Q: The target is a bacterial type II toxin-antitoxin system toxin of the RelE/ParE family.

Target sequence: MPYEIILAPEAVEDLRGLRADVRQKVREAIETFLKYEPTKVSKSRIKRLRGMSRPQYRLRVDEIRVFYDVTDETVEILAIVPKLEAETWLAQEGEPDEGSSPSGNSERSI

Starting antibody Fv, each chain numbered sequentially: VH: QVHLVQSGSELKKPGASVKVSCKASGYDFTVFTIKWVRQAPGQGLEWMGWISPLFGDPAYAQGFTGRFVFSLDTSVDTAFLEISSLKTEDTGIYYCATRLLPPREPGRRRRKYKEVWGRGTLVTVSS VL: QSVLTQPPSASGTPGQSVNISCSGSSSISPNWLPYWYQQLPGTAPKLLIYRNDLRQSGVPDRFSGSKSDTSASLAISGLRSEDEADYYCATNDSDTLEWLFGGGTKLTVL

In silico complex, binder last:
Amino acid sequence: MPYEIILAPEAVEDLRGLRADVRQKVREAIETFLKYEPTKVSKSRIKRLRGMSRPQYRLRVDEIRVFYDVTDETVEILAIVPKLEAETWLAQEGEPDEGSSPSGNSERSI
Amino acid sequence: QVHLVQSGSELKKPGASVKVSCKASGYDFTVFTIKWVRQAPGQGLEWMGWISPLFGDPAYAQGFTGRFVFSLDTSVDTAFLEISSLKTEDTGIYYCATRLLPPREPGRRRRKYKEVWGRGTLVTVSS
Amino acid sequence: QSVLTQPPSASGTPGQSVNISCSGSSSISPNWLPYWYQQLPGTAPKLLIYRNDLRQSGVPDRFSGSKSDTSASLAISGLRSEDEADYYCATNDSDTLEWLFGGGTKLTVL
Repeated sequence: MPYEIILAPEAVEDLRGLRADVRQKVREAIETFLKYEPTKVSKSRIKRLRGMSRPQYRLRVDEIRVFYDVTDETVEILAIVPKLEAETWLAQEGEPDEGSSPSGNSERSI
Repeated sequence: QVHLVQSGSELKKPGASVKVSCKASGYDFTVFTIKWVRQAPGQGLEWMGWISPLFGDPAYAQGFTGRFVFSLDTSVDTAFLEISSLKTEDTGIYYCATRLLPPREPGRRRRKYKEVWGRGTLVTVSS
Repeated sequence: QSVLTQPPSASGTPGQSVNISCSGSSSISPNWLPYWYQQLPGTAPKLLIYRNDLRQSGVPDRFSGSKSDTSASLAISGLRSEDEADYYCATNDSDTLEWLFGGGTKLTVL
């Protein structure tokens, strides 16, 4: 069975706000990388976000970042944002582990 | 309010086909999966699988990879279950369900699930 | 093959507490997360408890869940006549990602 992929209401609006060609690439990447192996960290695609309790992971799709959690059989997509907005989004919406800071100079790690 | 409205009871003969509908309202149909569950008379619950409106991909449980087809019509916010080559053991109530993520409450870290079920469609297969 | 086993029946008196058990076969992961459903006569199932001990919105706190590596328990305190129903445990099989249901327990309130 594949993972069930669910979008939070905010992520639905993010997806709808993309240009059609970018939206299609994001959909294809979500299917390709998150459907069966959403926790398989890779060099350039999937990253575990350290110091964060929410979101747990980031999927890279060209200049787009997809932030998500994995719970049981479900991939919950929390946000789909441009790379240039990703650090700001994490600072505003991210939930760090206790004693961790979501801010920093780790933009490339997003 | 979120509702899943299922089509009415069906009486069929062995070898026929049936198509059960599940019309959604009160939420964005294009986002959340529709799950299908069977309950034979006097029996427990049997998960059949799900279909994603966002990706259009069905996923079937092991026992349901043959004569059972999930489909969607997003123009009318409706999911369908089609059963072909009906057998008498297909008799039962067929439920659709969805699990929703309501807006995050201020100051809350986690969202609470909301799971909504249709009332079920009775399919009776008899000679 | 993974299986969830429930007693076929349980009973209690109004105002008392009752526990409904659910046992996983040896192939159930020790990290499994039980879910609990109530099915009132002639109605669709209703989710009560998800991920072991979380109540769905609108479920009273007199319903609670707990588990061990191989068993789970639904506790109902302050038992009421309207609690007379069938109760099903369920879990997602971590190997197949398929949902499994127990056979159900008919609760009678005497």

A: All structures and binding effects here are model predictions, not experimental findings.

Q: Is heavy-chain P102L+R109K a gain-of-affinity change?

A: Yes, predicted affinity improves greatly. In CDR-H3, R109 only grazed the target, whereas K109 hydrogen-bonds through the backbone with target R54, lies against E95 and forms a salt bridge with target E98. L102 merely brushes target P9, but neighbouring P103 now rests on it. Removing a proline may let the loop settle, though neither swap is isolated. Both carry forward into the running best.

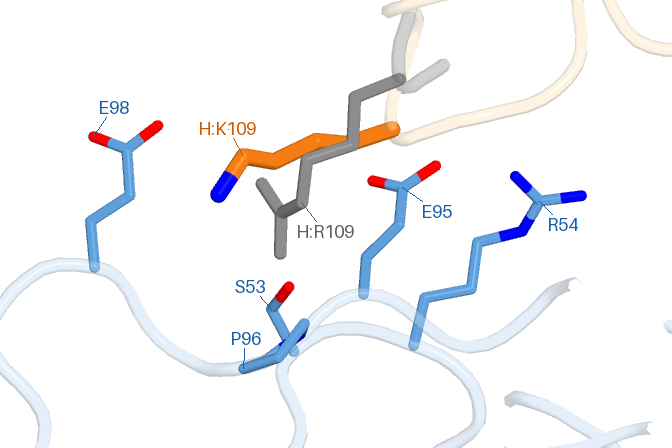
Heavy-chain R109K near target R54, E95 and E98, with the old side chain gray, the new one orange and target residues blue. Throughout, dashed lines are the polar contacts of just the one model drawn; only those that persist from model to model count as bonds in the text.

Q: Does light-chain N92V leave affinity intact?

A: No, predicted affinity drops. Both side chains sit against target E73 from CDR-L3, so the contacts don't explain the loss. A polar amide may simply suit that acidic neighbour better.

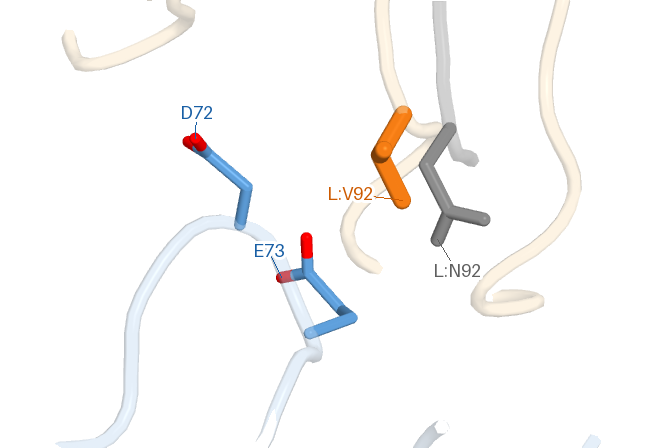
Light-chain N92V near target D72 and E73.

Q: Would heavy-chain W50H+Y113N with light-chain E98V be an upgrade?

A: No, a predicted downgrade. W50 in CDR-H2 covers target P2, Y3 and E4, while the smaller histidine only skims the target's N-terminus. N113 loses the tyrosine's hydrogen bond to target E76, and light-chain V98 hardly reaches target M1. Each shorter side chain gives up contact, so any could contribute.

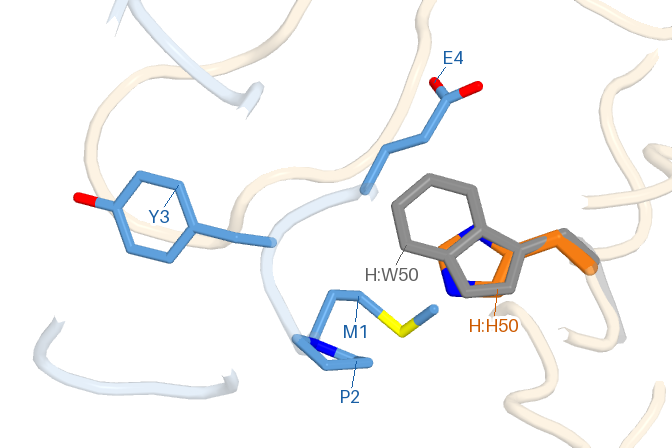
Heavy-chain W50H near target M1, P2, Y3 and E4.

Q: Will the target be bound less tightly after heavy-chain T33V+R104V?

A: Yes, less tightly in the model. V33 in CDR-H1 meets target E4 much as threonine did. In CDR-H3, however, R104 had salt bridges with target E93 and E95 and a hydrogen bond to the E93 backbone. Valine can supply none of these, making it the likelier cause.

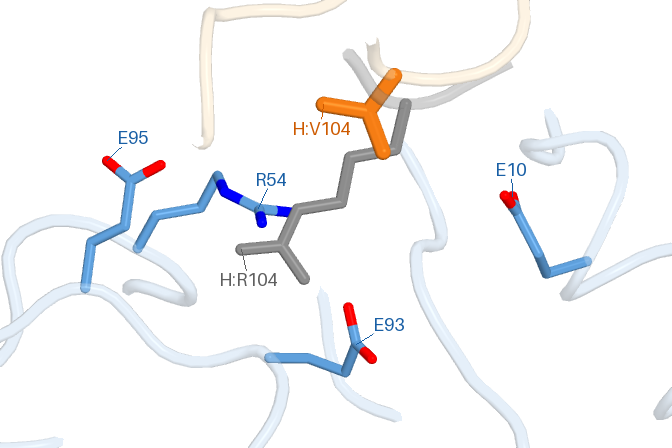
Heavy-chain R104V near target R54, E93 and E95.

Q: Is heavy-chain Y27F+L101F a gain-of-affinity change?

A: No, it sharply reduces predicted affinity. F27 loses the tyrosine's faint contact around target P9 and V12. F101 keeps the leucine's contacts with target I6, A8 and E76 and adds L7, but heavy-chain P103 leaves target P9 and R104 loses its backbone bond with target E93. The bulkier ring may displace CDR-H3.

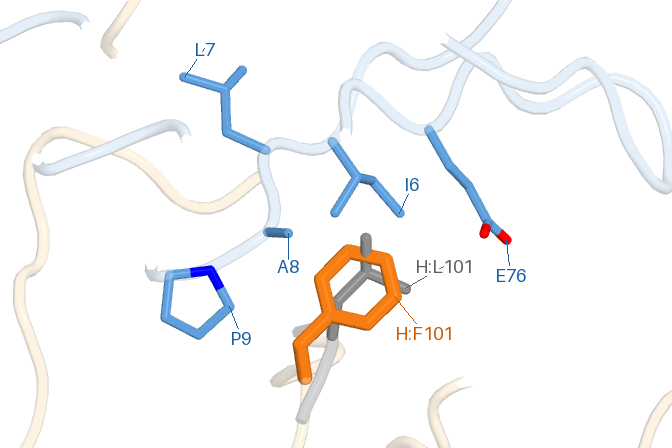
Heavy-chain L101F near target I6, L7, A8 and E76.

Q: Does heavy-chain W50N+R104H preserve affinity?

A: No, computed affinity falls. N50 gives up the tryptophan's hold on the target's N-terminus altogether. H104 hydrogen-bonds to target R54 and E95, but the arginine's salt bridges are gone. Mostly uncharged histidine is probably a poor substitute beside those glutamates.

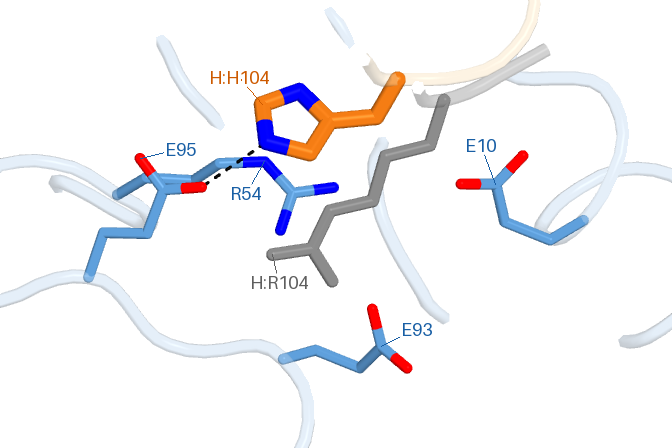
Heavy-chain R104H near target R54, E93 and E95.

Q: Suppose someone swapped in heavy-chain L54D+A59E+L100K. Would that be an upgrade?

A: No, a large predicted downgrade, despite new salt bridges from CDR-H2: D54 with target R27, and E59 with target K35. K100 loses the leucine's light touch on target I6, and heavy-chain F55 comes off target E31. The new charges may cost more in lost hydration than their pairings repay.

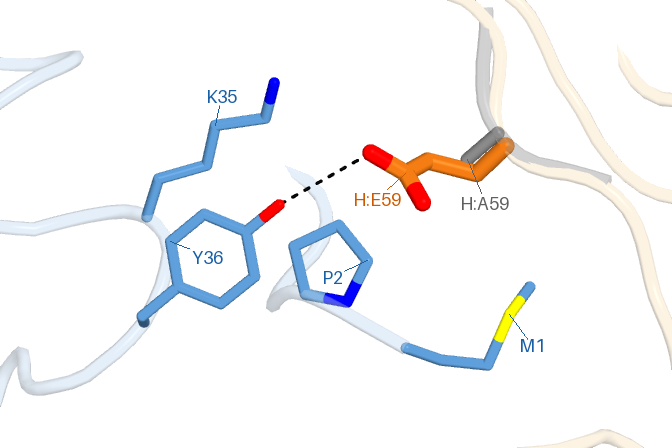
Heavy-chain A59E near target M1, P2 and K35.

Q: Will binding be looser after heavy-chain P103E with light-chain L33P?

A: Yes, it is expected to be far looser. P103 rested on target P9, while glutamate finds no lasting partner. Light-chain P33 still meets target D72, as leucine did. Elsewhere, heavy-chain R99 and K109 lose their salt bridges with target E73 and E98. Removing one proline and adding another could reshape both loops.

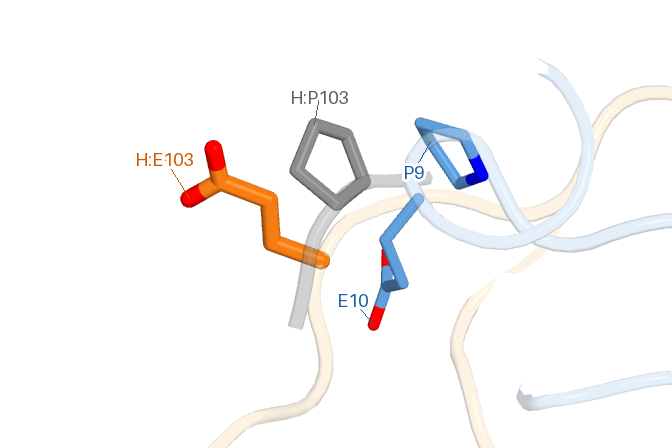
Heavy-chain P103E near target P9 and E10.

Q: Is light-chain L33K a gain-of-affinity swap?

A: Yes, predicted affinity improves. Leucine in CDR-L1 offered target D72 only a nonpolar surface. Lysine keeps that contact and adds a salt bridge, which probably explains the gain. This lone swap joins the running best.

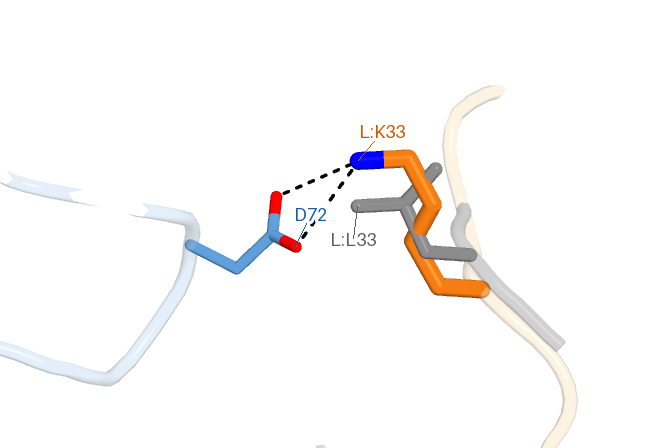
Light-chain L33K near target D72.

Q: Does heavy-chain F32L+R111Y with light-chain P34A leave affinity intact?

A: No, modelled affinity actually increases. R111 in CDR-H3 paired with target E10 but sat near the like-charged target R54. Tyrosine removes that repulsion, hydrogen-bonds to E10 and spreads against target A8, P9, R54 and L78. It is the plausible driver, since the other two positions have no stable target contact before or after, though indirect effects are possible. All three carry forward.

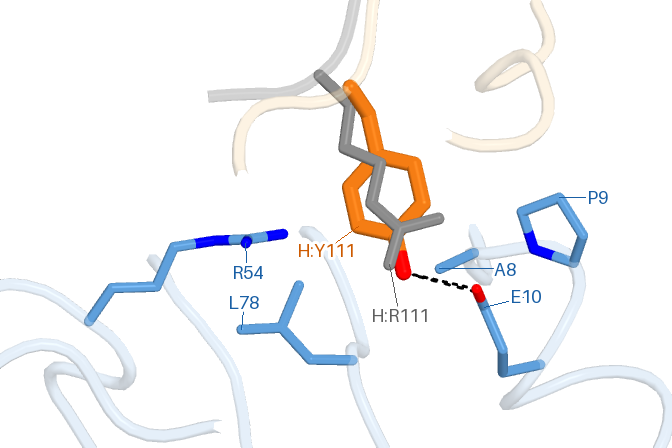
Heavy-chain R111Y near target A8, P9, E10, R54 and L78.

Q: Would heavy-chain F55L be an upgrade?

A: No, more of a wash in the predictions. Leucine fits against target I5, E31 and K35 as phenylalanine does, and adds a backbone hydrogen bond with K35. This CDR-H2 position apparently doesn't need a ring. The running best keeps F55.

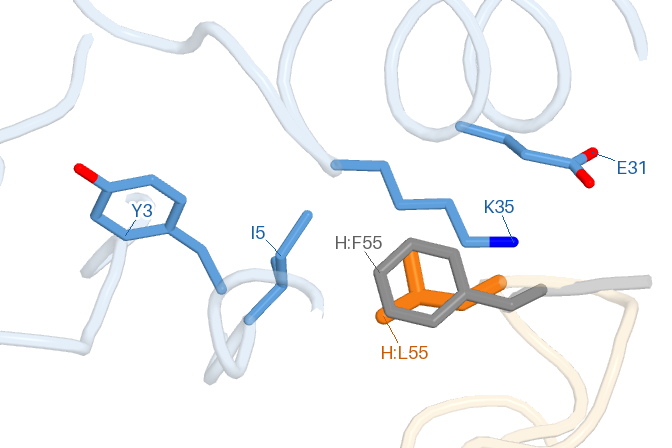
Heavy-chain F55L near target I5, E31 and K35.

Q: Will the target be held less tightly after heavy-chain L101K with light-chain R51G+L97V?

A: Yes, much less tightly, as modelled. K101 gains a salt bridge with target E76 but leaves A8. Glycine in CDR-L2 erases R51's salt bridges with target D72 and E76 and its hydrogen bond to the T71 backbone, probably a heavy cost. V97 retains the leucine's contacts with target M1, Y3 and E73.

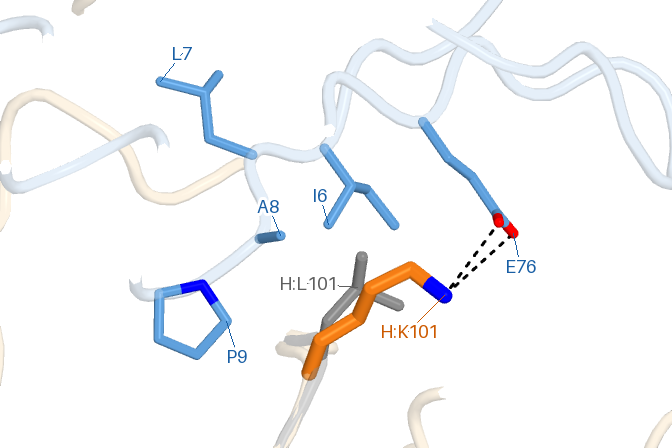
Heavy-chain L101K near target I6, A8 and E76.

Q: Is heavy-chain L101Y+K109R with light-chain T96M a gain-of-affinity change?

A: No, predicted affinity falls steeply. Y101 keeps the leucine's contacts and hydrogen-bonds to target E76. R109 adds bonds with target E93 and E95, and M96 retains the backbone pairing with target M1. These contacts don't explain the drop, although heavy-chain R99 leaves target I6, so a ring at 101 may again disturb the loop.

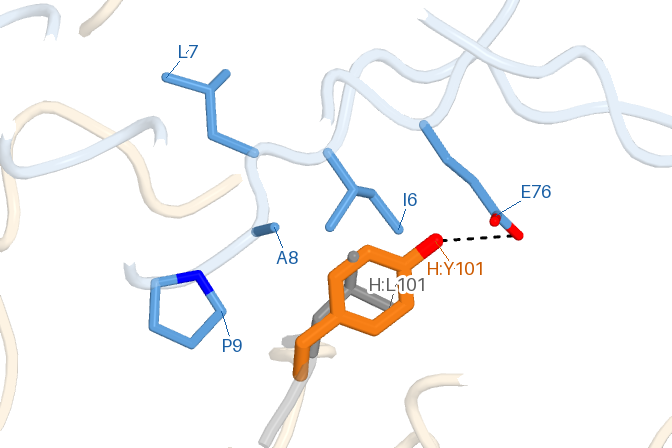
Heavy-chain L101Y near target I6, A8 and E76.

Q: Does affinity survive heavy-chain L101N+R104K+R110K intact?

A: No, it drops in the model. N101 trades the leucine's nonpolar fit against target I6 and A8 for a hydrogen bond to E76. K104 and K110 keep their charge but lose the salt bridges with target E93 and E95, respectively. Arginine's longer reach may matter at these positions.

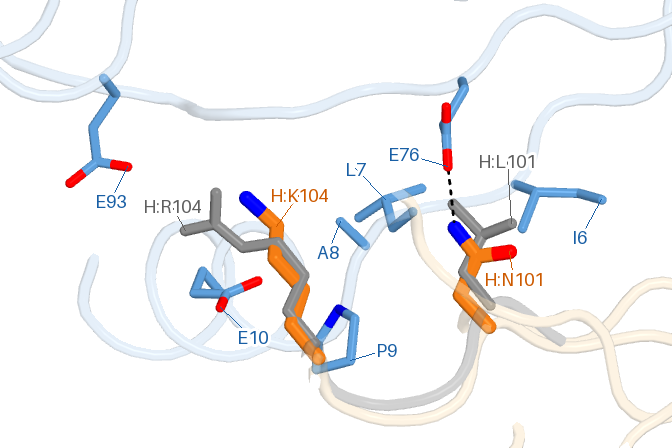
Heavy-chain L101N and R104K near target I6, A8, E76 and E93.

Q: Suppose someone swapped in light-chain K33R. An upgrade?

A: No, predicted binding is about the same. Arginine leans on target D72 and keeps the salt bridge, suggesting that either positive side chain serves. The running best keeps K33.

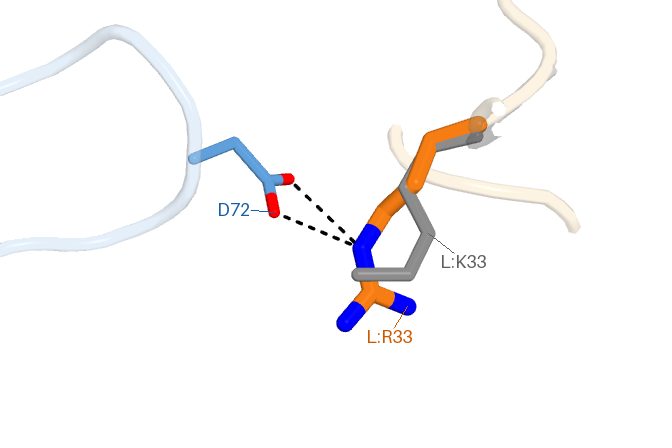
Light-chain K33R near target D72.

Q: Which design is best overall?

A: The one carrying heavy-chain F32L+P102L+R109K+R111Y and light-chain L33K+P34A. It is predicted to bind far better than the start, with a confidently modelled interface.

Its sequence: VH: QVHLVQSGSELKKPGASVKVSCKASGYDFTVLTIKWVRQAPGQGLEWMGWISPLFGDPAYAQGFTGRFVFSLDTSVDTAFLEISSLKTEDTGIYYCATRLLLPREPGRKRYKYKEVWGRGTLVTVSS VL: QSVLTQPPSASGTPGQSVNISCSGSSSISPNWKAYWYQQLPGTAPKLLIYRNDLRQSGVPDRFSGSKSDTSASLAISGLRSEDEADYYCATNDSDTLEWLFGGGTKLTVL

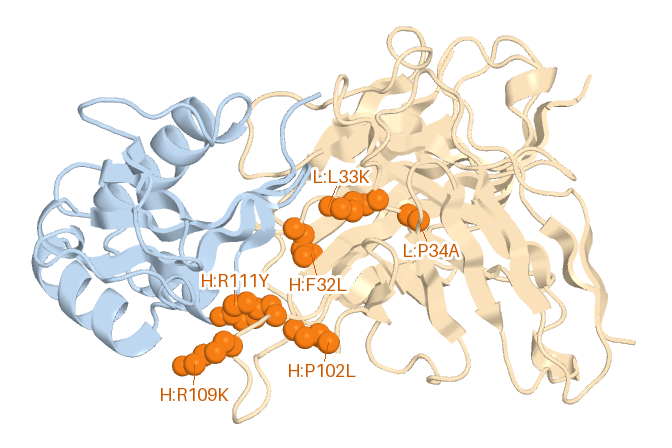
The whole final complex, with the target pale blue, the binder pale orange and side chains that differ from the start as orange spheres.

Q: What does this target want from a binder?

A: The predictions favor positive side chains facing its acidic patches. The clearest case is lysine or arginine at light-chain 33, opposite target D72. Light-chain R51 reaches target D72 and E76, while heavy-chain K35, R99, R104 and R110 pair with target E4, E73, E93 and E95, respectively.

They also favor well-fitted hydrophobic and aromatic residues along the target's N-terminal stretch. On the heavy chain, that means W50 over target M1 and P2, phenylalanine or leucine at 55 against I5, L101 against I6 and A8, P103 on P9, and Y111 between E10 and R54. Heavy-chain L102 with K109 is worth keeping as a pair.

The predictions argue against shrinking heavy-chain W50, replacing heavy-chain L101 or R104, or stripping away light-chain R51, although all those swaps came with others. Valine at light-chain 92 is disfavored on its own. Finally, avoid judging a swap by a new salt bridge alone: designs that gained one by replacing heavy-chain L54, A59 or L101 were predicted to bind far worse.